# Nanobody replacements at the surface of barstar

The target is barstar, the inhibitor of the RNase barnase, from Deinococcus humi.

Target sequence: MTARDKHLRFDLDARVMTTEKEFHSEIAGKMSFPSSYGGGMNALFDVLTDLAWFDFDSLEVNIQNSIFLLVDEPPELRRTLQEVLNDVSQYWSQPLELGEAWDHPAIEFKVTYAAYQLDLL

Starting nanobody, numbered sequentially along the chain: QVQLVESGGGSVQAGGSLRLSCAASGTTLSTNSIGWFRQAPGKEREGVAALIPADGSTYYADSVKGRFTVSLDNAKNTVYLQMNSLKPEDTALYYCAAFRWFSRLGAVAQIYKYWGQGTQVTVSA

The predicted pose of the binder on its target:
């Protein structure tokens, strides 16, 4: 491999993710999830802890306009989404050295939330 | 608050059997991935068995296949590890663990969020 640090960044706009269905559709499109991805929080965890179709040393998911995130859903669902994303970050933060094809070093997987973008205009 | 409490450990002679229990409160085990892990003195914690209740998937370490069986009693919110044909090398502190998501990584200790205190199993030659 070339000796570059590969940082991937994905910007998701919560104005088009006001429902759970919209969130799964948007992140699947932006992050090129496999066509078998059907949505749901369990599938989200599984696919985000895989990411074998990318080559990266660190990764950031930036949720823009986050005050709109899942605003058309019960508030519990937003908390559930944050929990799955935090669990994904925790998974990547620890090296996995089991001798399996899915082993990886410790990788920064960061989810950031911007409540609104003052300079989006 | 999620709590997991193991019980059923003890001393047994080689060839004997034990059944470990792990009772959960604060979460419903049938919606979790569930694992059994063990740690012998001076060794790393290792995965023993795992269960994903939603589809009935199970995993067993090669060292325990055919001897150990994991099961869940939904009504009691309790997972069991039936351990048969016990060997001295099975001596360890046994932990149950749970994680909210169903995952292909269900046998991987690093994904588990909730852990019990452990129950000691000692197998005499």
């Amino acid at each position: 491999m070339t000796a570059r640090d590969k940082h991937l960044r994905f910007d998701l706009d919560a104005r088009v993710m006001t429902t759970e269905k919209e969130f799964h559709s948007e992140i699947a499109g932006k992050m090129s999830f496999p066509s078998s991805y059907g949505g749901g929080m369990n599938a989200l965890f599984d696919v985000l802890t895989d990411l074998a179709w990318f080559d990266f040393d660190s990764l950031e998911v930036n949720i823009q306009n986050s005050i709109f995130l899942l605003v058309d859903e019960p508030p519990e669902l937003r908390r559930t989404l944050q929990e799955v994303l935090n669990d994904v970050s925790q998974y990547w933060s620890q090296p996995l050295e089991l001798g399996e094809a899915w082993d990886h070093p410790a990788i920064e997987f960061k989810v950031t939330y911007a409540a609104y973008q003052l300079d989006l205009l | 608050q999620v709590q997991l409490v193991e019980s059923g450990g003890g001393s047994v002679q080689a060839g004997g059997s034990l059944r470990l229990s792990c009772a959960a409160s604060g979460t419903t085990l049938s919606t979790n991935s569930i694992g059994w892990f063990r740690q012998a003195p001076g060794k790393e914690r290792e995965g023993v068995a795992a269960l994903i209740p939603a589809d009935g998937s199970t995993y067993y370490a090669d060292s325990v296949k055919g001897r150990f069986t994991v099961s869940l009693d939904n009504a009691k919110n309790t997972v069991y590890l039936q351990m048969n044909s016990l060997k001295p090398e099975d001596t360890a502190l046994y932990y149950c663990a749970a994680f909210r998501w169903f995952s292909r990584l269900g046998a991987v200790a690093q994904i588990y969020k909730y852990w019990g205190q452990g129950t000691q199993v000692t197998v005499s030659a």

Every structure and effect described here rests on a computed assessment of the interface, not on measurement.

## S33Q

The starting nanobody serves as the template, the design against which a mutant is compared. Its S33 lies in CDR1 and has no consistent contact with barstar.

With glutamine here, predicted affinity increases. Q33 makes no consistent contact either, and binder R100 loses its packing against target E83, so the contacts do not explain the gain. S33Q joins the template.

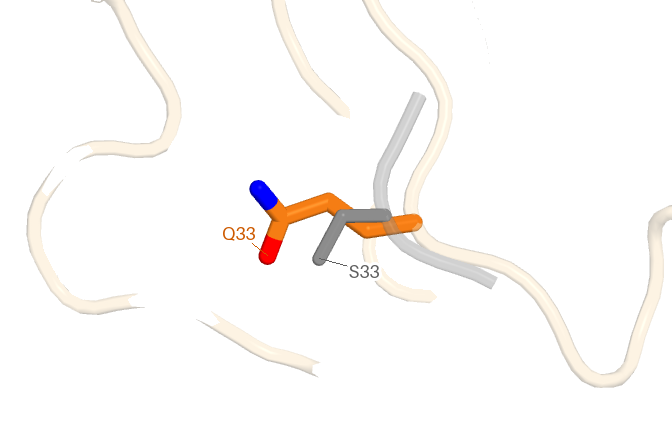
S33Q, with no target residue near enough to draw; close-ups show the old side chain in gray, the new one in orange and target residues in blue. In every panel, a dashed line is a polar contact in that particular model; only those that persist from model to model count as bonds in the text.

## S103A+L105Q

Both positions belong to CDR3. Binder S103 grazes target F45 and D46, while L105 packs against target Y91 and W102.

Predicted binding is greatly reduced, and the mutant cannot be placed reliably on barstar. A polar amide may suit the aromatic patch less well than leucine does, or the serine hydroxyl may help shape the loop. The pair does not separate these possibilities, and neither replacement is kept.

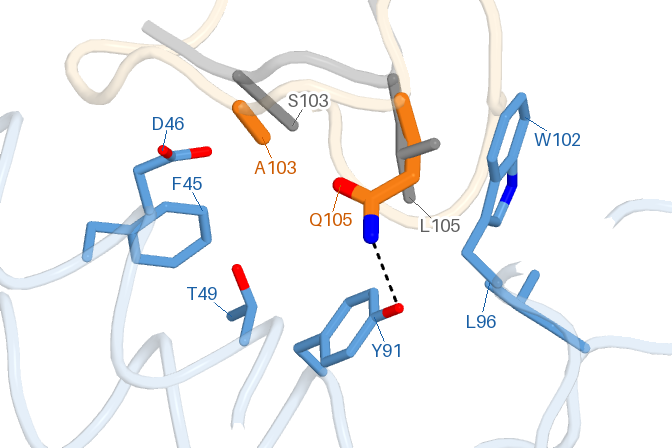
S103A+L105Q, with target F45, D46, T49, Y91, L96 and W102.

## F102V+G106P

In CDR3, binder F102 packs against target N42 and hydrogen-bonds to it through the backbone. G106 has no steady partner on barstar.

The combination is computed to be favorable. V102 keeps both interactions with N42, P106 forms no regular contact, and binder L105 loses its packing on target Y91. Proline and β-branched valine both restrict backbone motion, so a stiffer loop is a plausible explanation, although neither can be credited alone. Both enter the template alongside Q33.

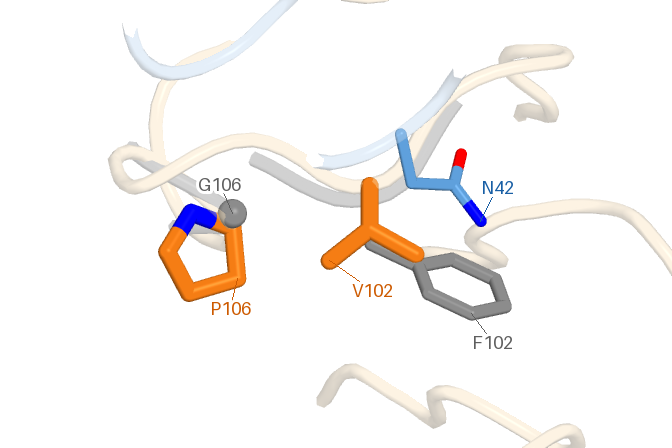
F102V+G106P, with target N42.

## R104Y

Binder R104, in CDR3, forms salt bridges with target D46 and D50. It also packs on D50 and hydrogen-bonds to the backbone of target T49.

Predicted affinity decreases sharply, and no dependable binding pose emerges. Tyrosine can donate a hydrogen bond, but it has no positive charge to offer two neighboring carboxylates, which probably accounts for the loss. R104 stays.

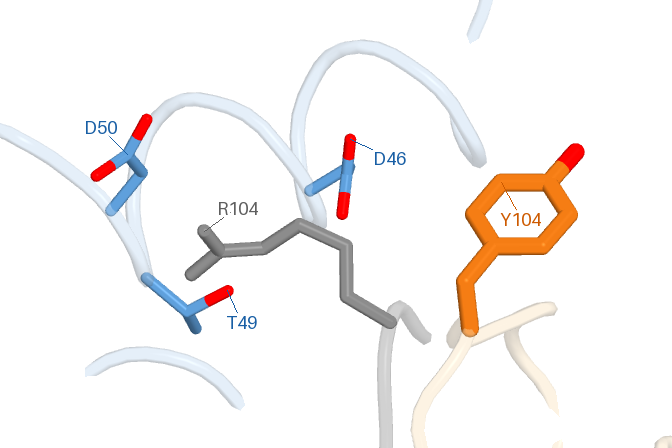
R104Y, with target D46, T49 and D50.

## R100I

The CDR3 residue R100 lies against E83, on a target helix, and forms a salt bridge with it.

Isoleucine is computed to be strongly unfavorable. It only brushes target N42 and E83. New contacts appear elsewhere, from the binder's R104 backbone to target D46, from V108 to target L96 and from I111 to target F45, but they do not compensate. The likely cost is the missing charge pair, and the template keeps arginine.

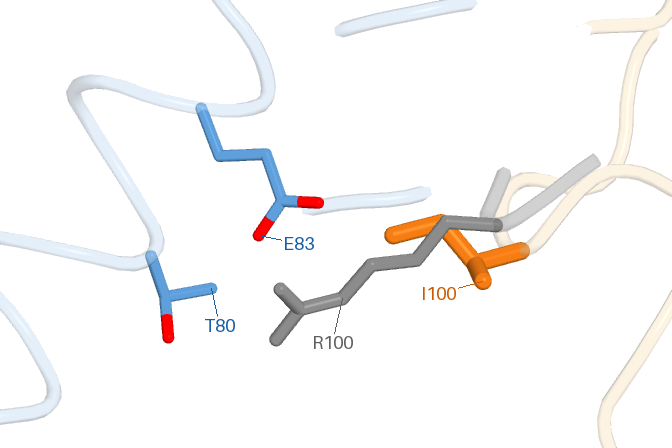
R100I, with target T80 and E83.

## W101F

Binder W101 is the most extensively packed residue of CDR3. It rests against the helical target residues M41, F45, T80, E83, V84 and D87, and also hydrogen-bonds to D87.

Predicted binding is much reduced, leaving the position of the nanobody uncertain. Phenylalanine is aromatic, but it is smaller and lacks the indole NH. It presumably can neither fill the same space nor satisfy D87, so W101 is retained.

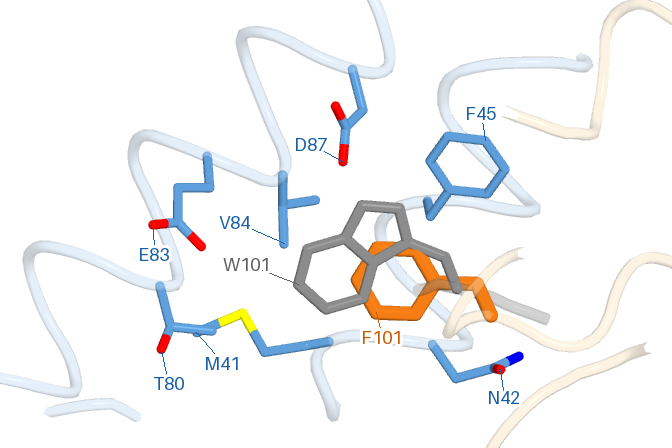
W101F, with target M41, N42, F45, T80, E83, V84 and D87.

## W101V+V102L

This mutant replaces both W101, with its broad packing and hydrogen bond to target D87, and the adjacent V102, which contacts target N42.

There is a large decrease in predicted affinity. V101 only skims target N42, F45 and D46, while L102 now packs on target F45 and Y91. Binder R100 trades its salt bridge with E83 for one with D87 and settles against target F45 and V84, and binder I111 leaves target Y91.

The loop appears to shift, with R100 taking over part of the site that tryptophan filled. Loss of the large ring is the likely cause, though leucine may contribute. The template remains as it was.

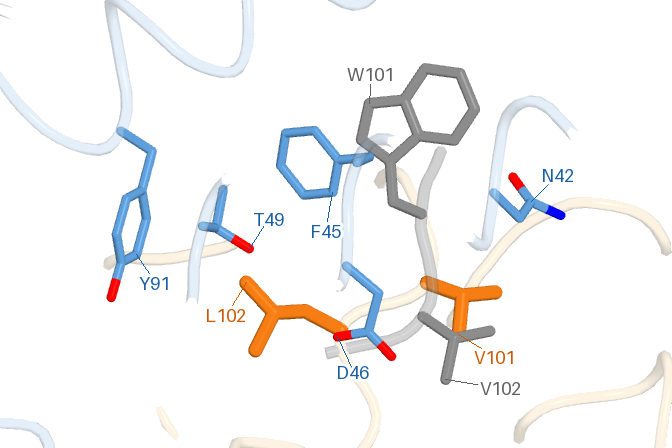
W101V+V102L, with the template superposed on the mutant's pose and target N42, F45, D46, T49 and Y91 drawn.

## F99L+S103D

Binder F99, in CDR3, packs against target F45 and D87. S103 makes only glancing contact with target F45.

Together the replacements are computed to be highly unfavorable, and they yield no trustworthy pose. Aspartate brings a negative charge close to an acidic part of barstar, right beside the binder's R104, so repulsion is a reasonable guess. The effect of leucine is not isolated, and both are discarded.

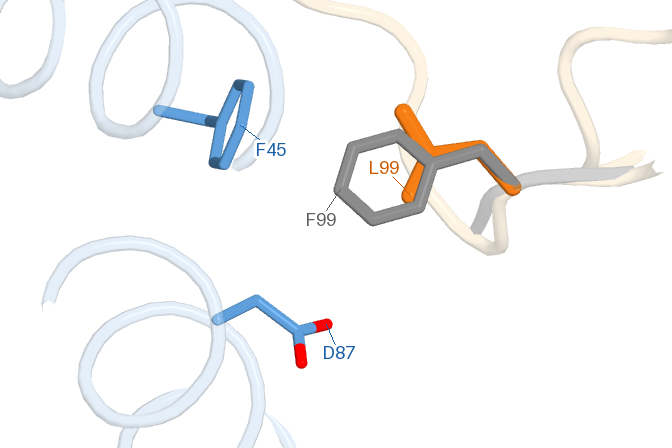
F99L, with the mutant superposed on the template's pose and target F45 and D87 drawn.

## W101Y+V102H

In the template, W101 spans the helical surface from target M41 to D87, and V102 packs and hydrogen-bonds at target N42.

Predicted affinity decreases steeply, with no well-defined placement on barstar. Tyrosine offers a ring and a hydrogen-bond donor, but in a different geometry from tryptophan. A poor fit at 101 would agree with the phenylalanine and valine mutants, although histidine may share responsibility. Neither replacement is carried forward.

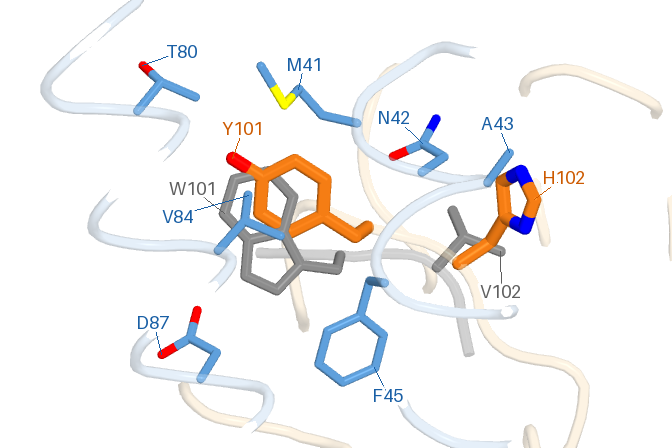
W101Y+V102H, with target M41, N42, A43, F45, T80, V84 and D87.

## F99Q+L105M

Binder F99 rests on target F45 and D87, and L105 in the present template packs on target W102.

Predicted binding is essentially unchanged. Q99 still packs on F45, and M105 reaches both Y91 and W102 of the target. The binder's R104 gains a backbone hydrogen bond to target D46, Q110 packs on target Y91, and V108 moves from target L98 to L96.

Flexible, nonpolar methionine seems compatible with the aromatic patch, and the ring at 99 looks dispensable, though opposing effects could cancel. With no predicted gain, the template stands.

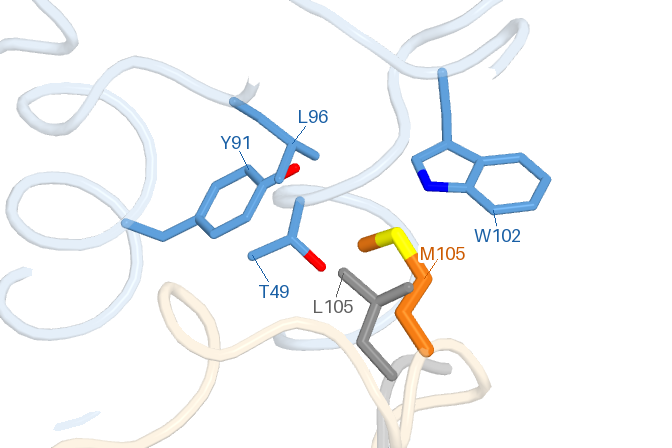
L105M, with target T49, Y91, L96 and W102.

## V102Y

Binder V102 packs against target N42 and makes a backbone hydrogen bond to it.

With tyrosine, predicted binding is reduced. Both interactions persist, so the contacts alone do not account for the decline. Since the earlier gain came with the removal of phenylalanine here, a bulky ring may suit this turn of the loop less well than a compact side chain. Valine stays.

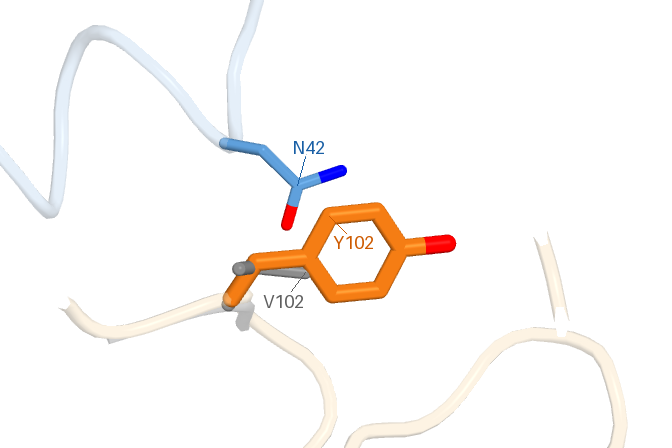
V102Y, with target N42.

## V102T

The same valine, beside target N42, is now exchanged for threonine, which has a hydroxyl in place of one methyl group.

Predicted affinity holds about level. T102 preserves the packing and the backbone hydrogen bond, suggesting that a small, branched shape matters more here than hydrophobicity. The template keeps V102.

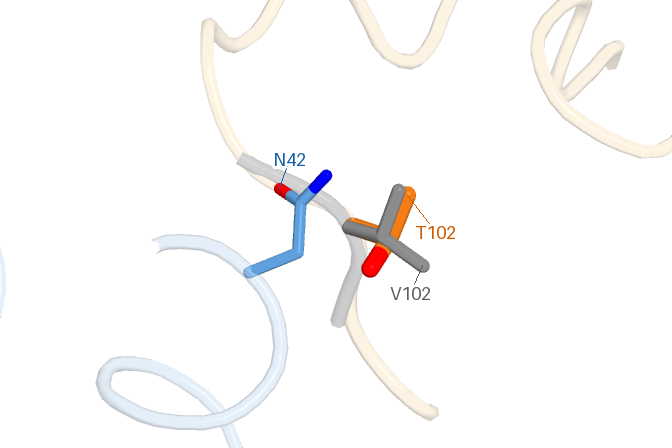
V102T, with target N42.

## K113R

Near the end of CDR3, binder K113 forms a salt bridge with target D87, the aspartate that also accepts a hydrogen bond from binder W101.

The replacement is computed to be very unfavorable. R113 still forms the salt bridge, so the contacts leave this large loss unexplained. Conserving a charge does not guarantee the same predicted affinity, and lysine is retained.

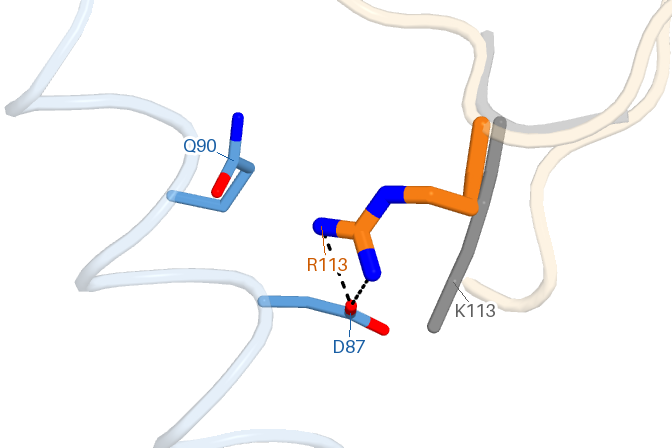
K113R, with target D87 and Q90.

## F99S+R100K

Binder F99 packs on target F45 and D87, while its neighbor R100 packs and pairs with target E83.

The net effect on predicted binding is neutral. S99 has no persistent contact, but K100 maintains both the packing and the salt bridge at E83. As in F99Q+L105M, binder R104 gains a backbone hydrogen bond to target D46, Q110 meets target Y91, and V108 exchanges target L98 for L96.

Set beside R100I, this suggests that position 100 needs a long, positive side chain, while 99 is permissive. The template is not updated.

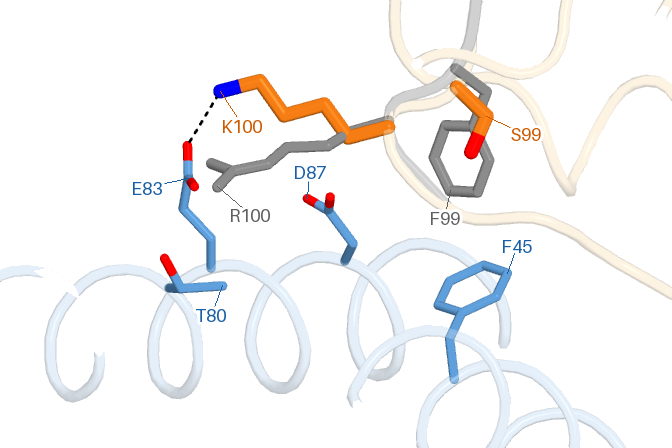
F99S+R100K, with target F45, T80, E83 and D87.

## R100V+Q110R

Binder R100 supplies a salt bridge to target E83. Q110, also in CDR3, hydrogen-bonds to the backbone of P95 in a target loop.

Predicted binding is severely reduced, and the pose becomes unreliable. Valine, like isoleucine, cannot pair with E83, which may be enough to explain the result. That leaves the effect of arginine at 110 unknown. Both replacements are dropped.

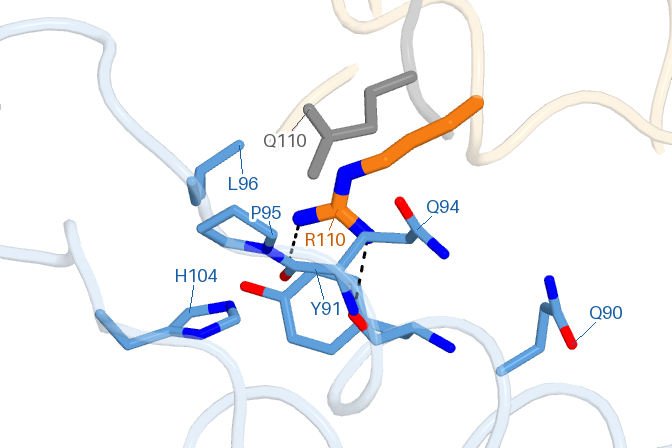
Q110R, with target Q90, Y91, Q94, P95, L96 and H104.

## R104L

Binder R104 bridges the charges of target D46 and D50 and hydrogen-bonds to the target backbone at T49.

Leucine brings a large decrease in predicted affinity. It packs on D46 but makes none of the polar interactions. Together with R104Y, this implies that neutral bulk cannot substitute for a positive charge at this acidic site. Arginine remains.

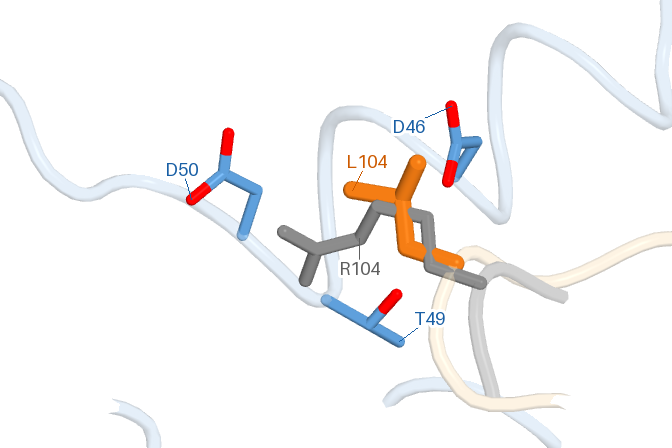
R104L, with target D46, T49 and D50.

## The resulting design

The best design carries S33Q+F102V+G106P. Its predicted binding is greatly improved over that of the starting nanobody, and the modelled interface is moderately confident.

Final sequence: QVQLVESGGGSVQAGGSLRLSCAASGTTLSTNQIGWFRQAPGKEREGVAALIPADGSTYYADSVKGRFTVSLDNAKNTVYLQMNSLKPEDTALYYCAAFRWVSRLPAVAQIYKYWGQGTQVTVSA

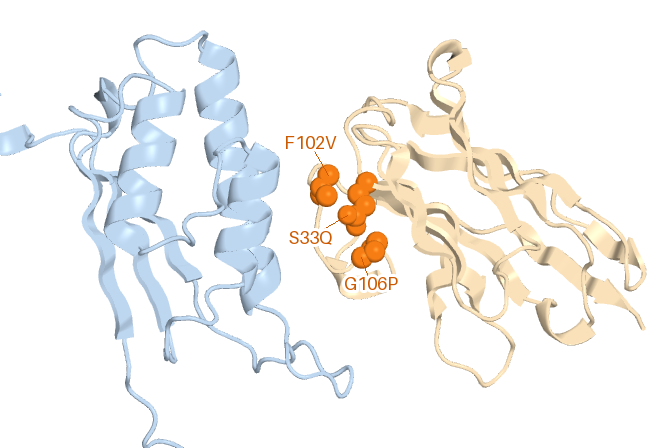
The final complex, with barstar in pale blue, the nanobody in pale orange and the side chains of S33Q, F102V and G106P as orange spheres.

## What barstar asks of a binder

The predictions favor a CDR3 that combines a large aromatic anchor with well-placed positive charges. Tryptophan at binder position 101 packs among target M41, F45, T80, E83 and V84 and hydrogen-bonds to D87. Arginine at 104 pairs with target D46 and D50. Position 100 needs a cation for target E83, either arginine or, judging from one double mutant, lysine. At 113, lysine is strongly preferred to arginine opposite target D87.

Around this core, the predictions favor compact valine or threonine at binder position 102, beside target N42, and are compatible with leucine or methionine at 105, against target W102. Position 99 accepts glutamine or serine in the pairs tried. Binder V108, Q110 and I111 touch target L98, P95 and Y91, respectively, but their individual importance is untested. Q33 and P106 belong to the favored design without steadily touching barstar, the proline having been tried only together with V102.

The predictions argue against shrinking W101, removing the charge at 100 or 104, or placing tyrosine at 102. Replacing S103 also calls for caution, since both mutants that do so lose much of their predicted affinity, although each carries a second replacement.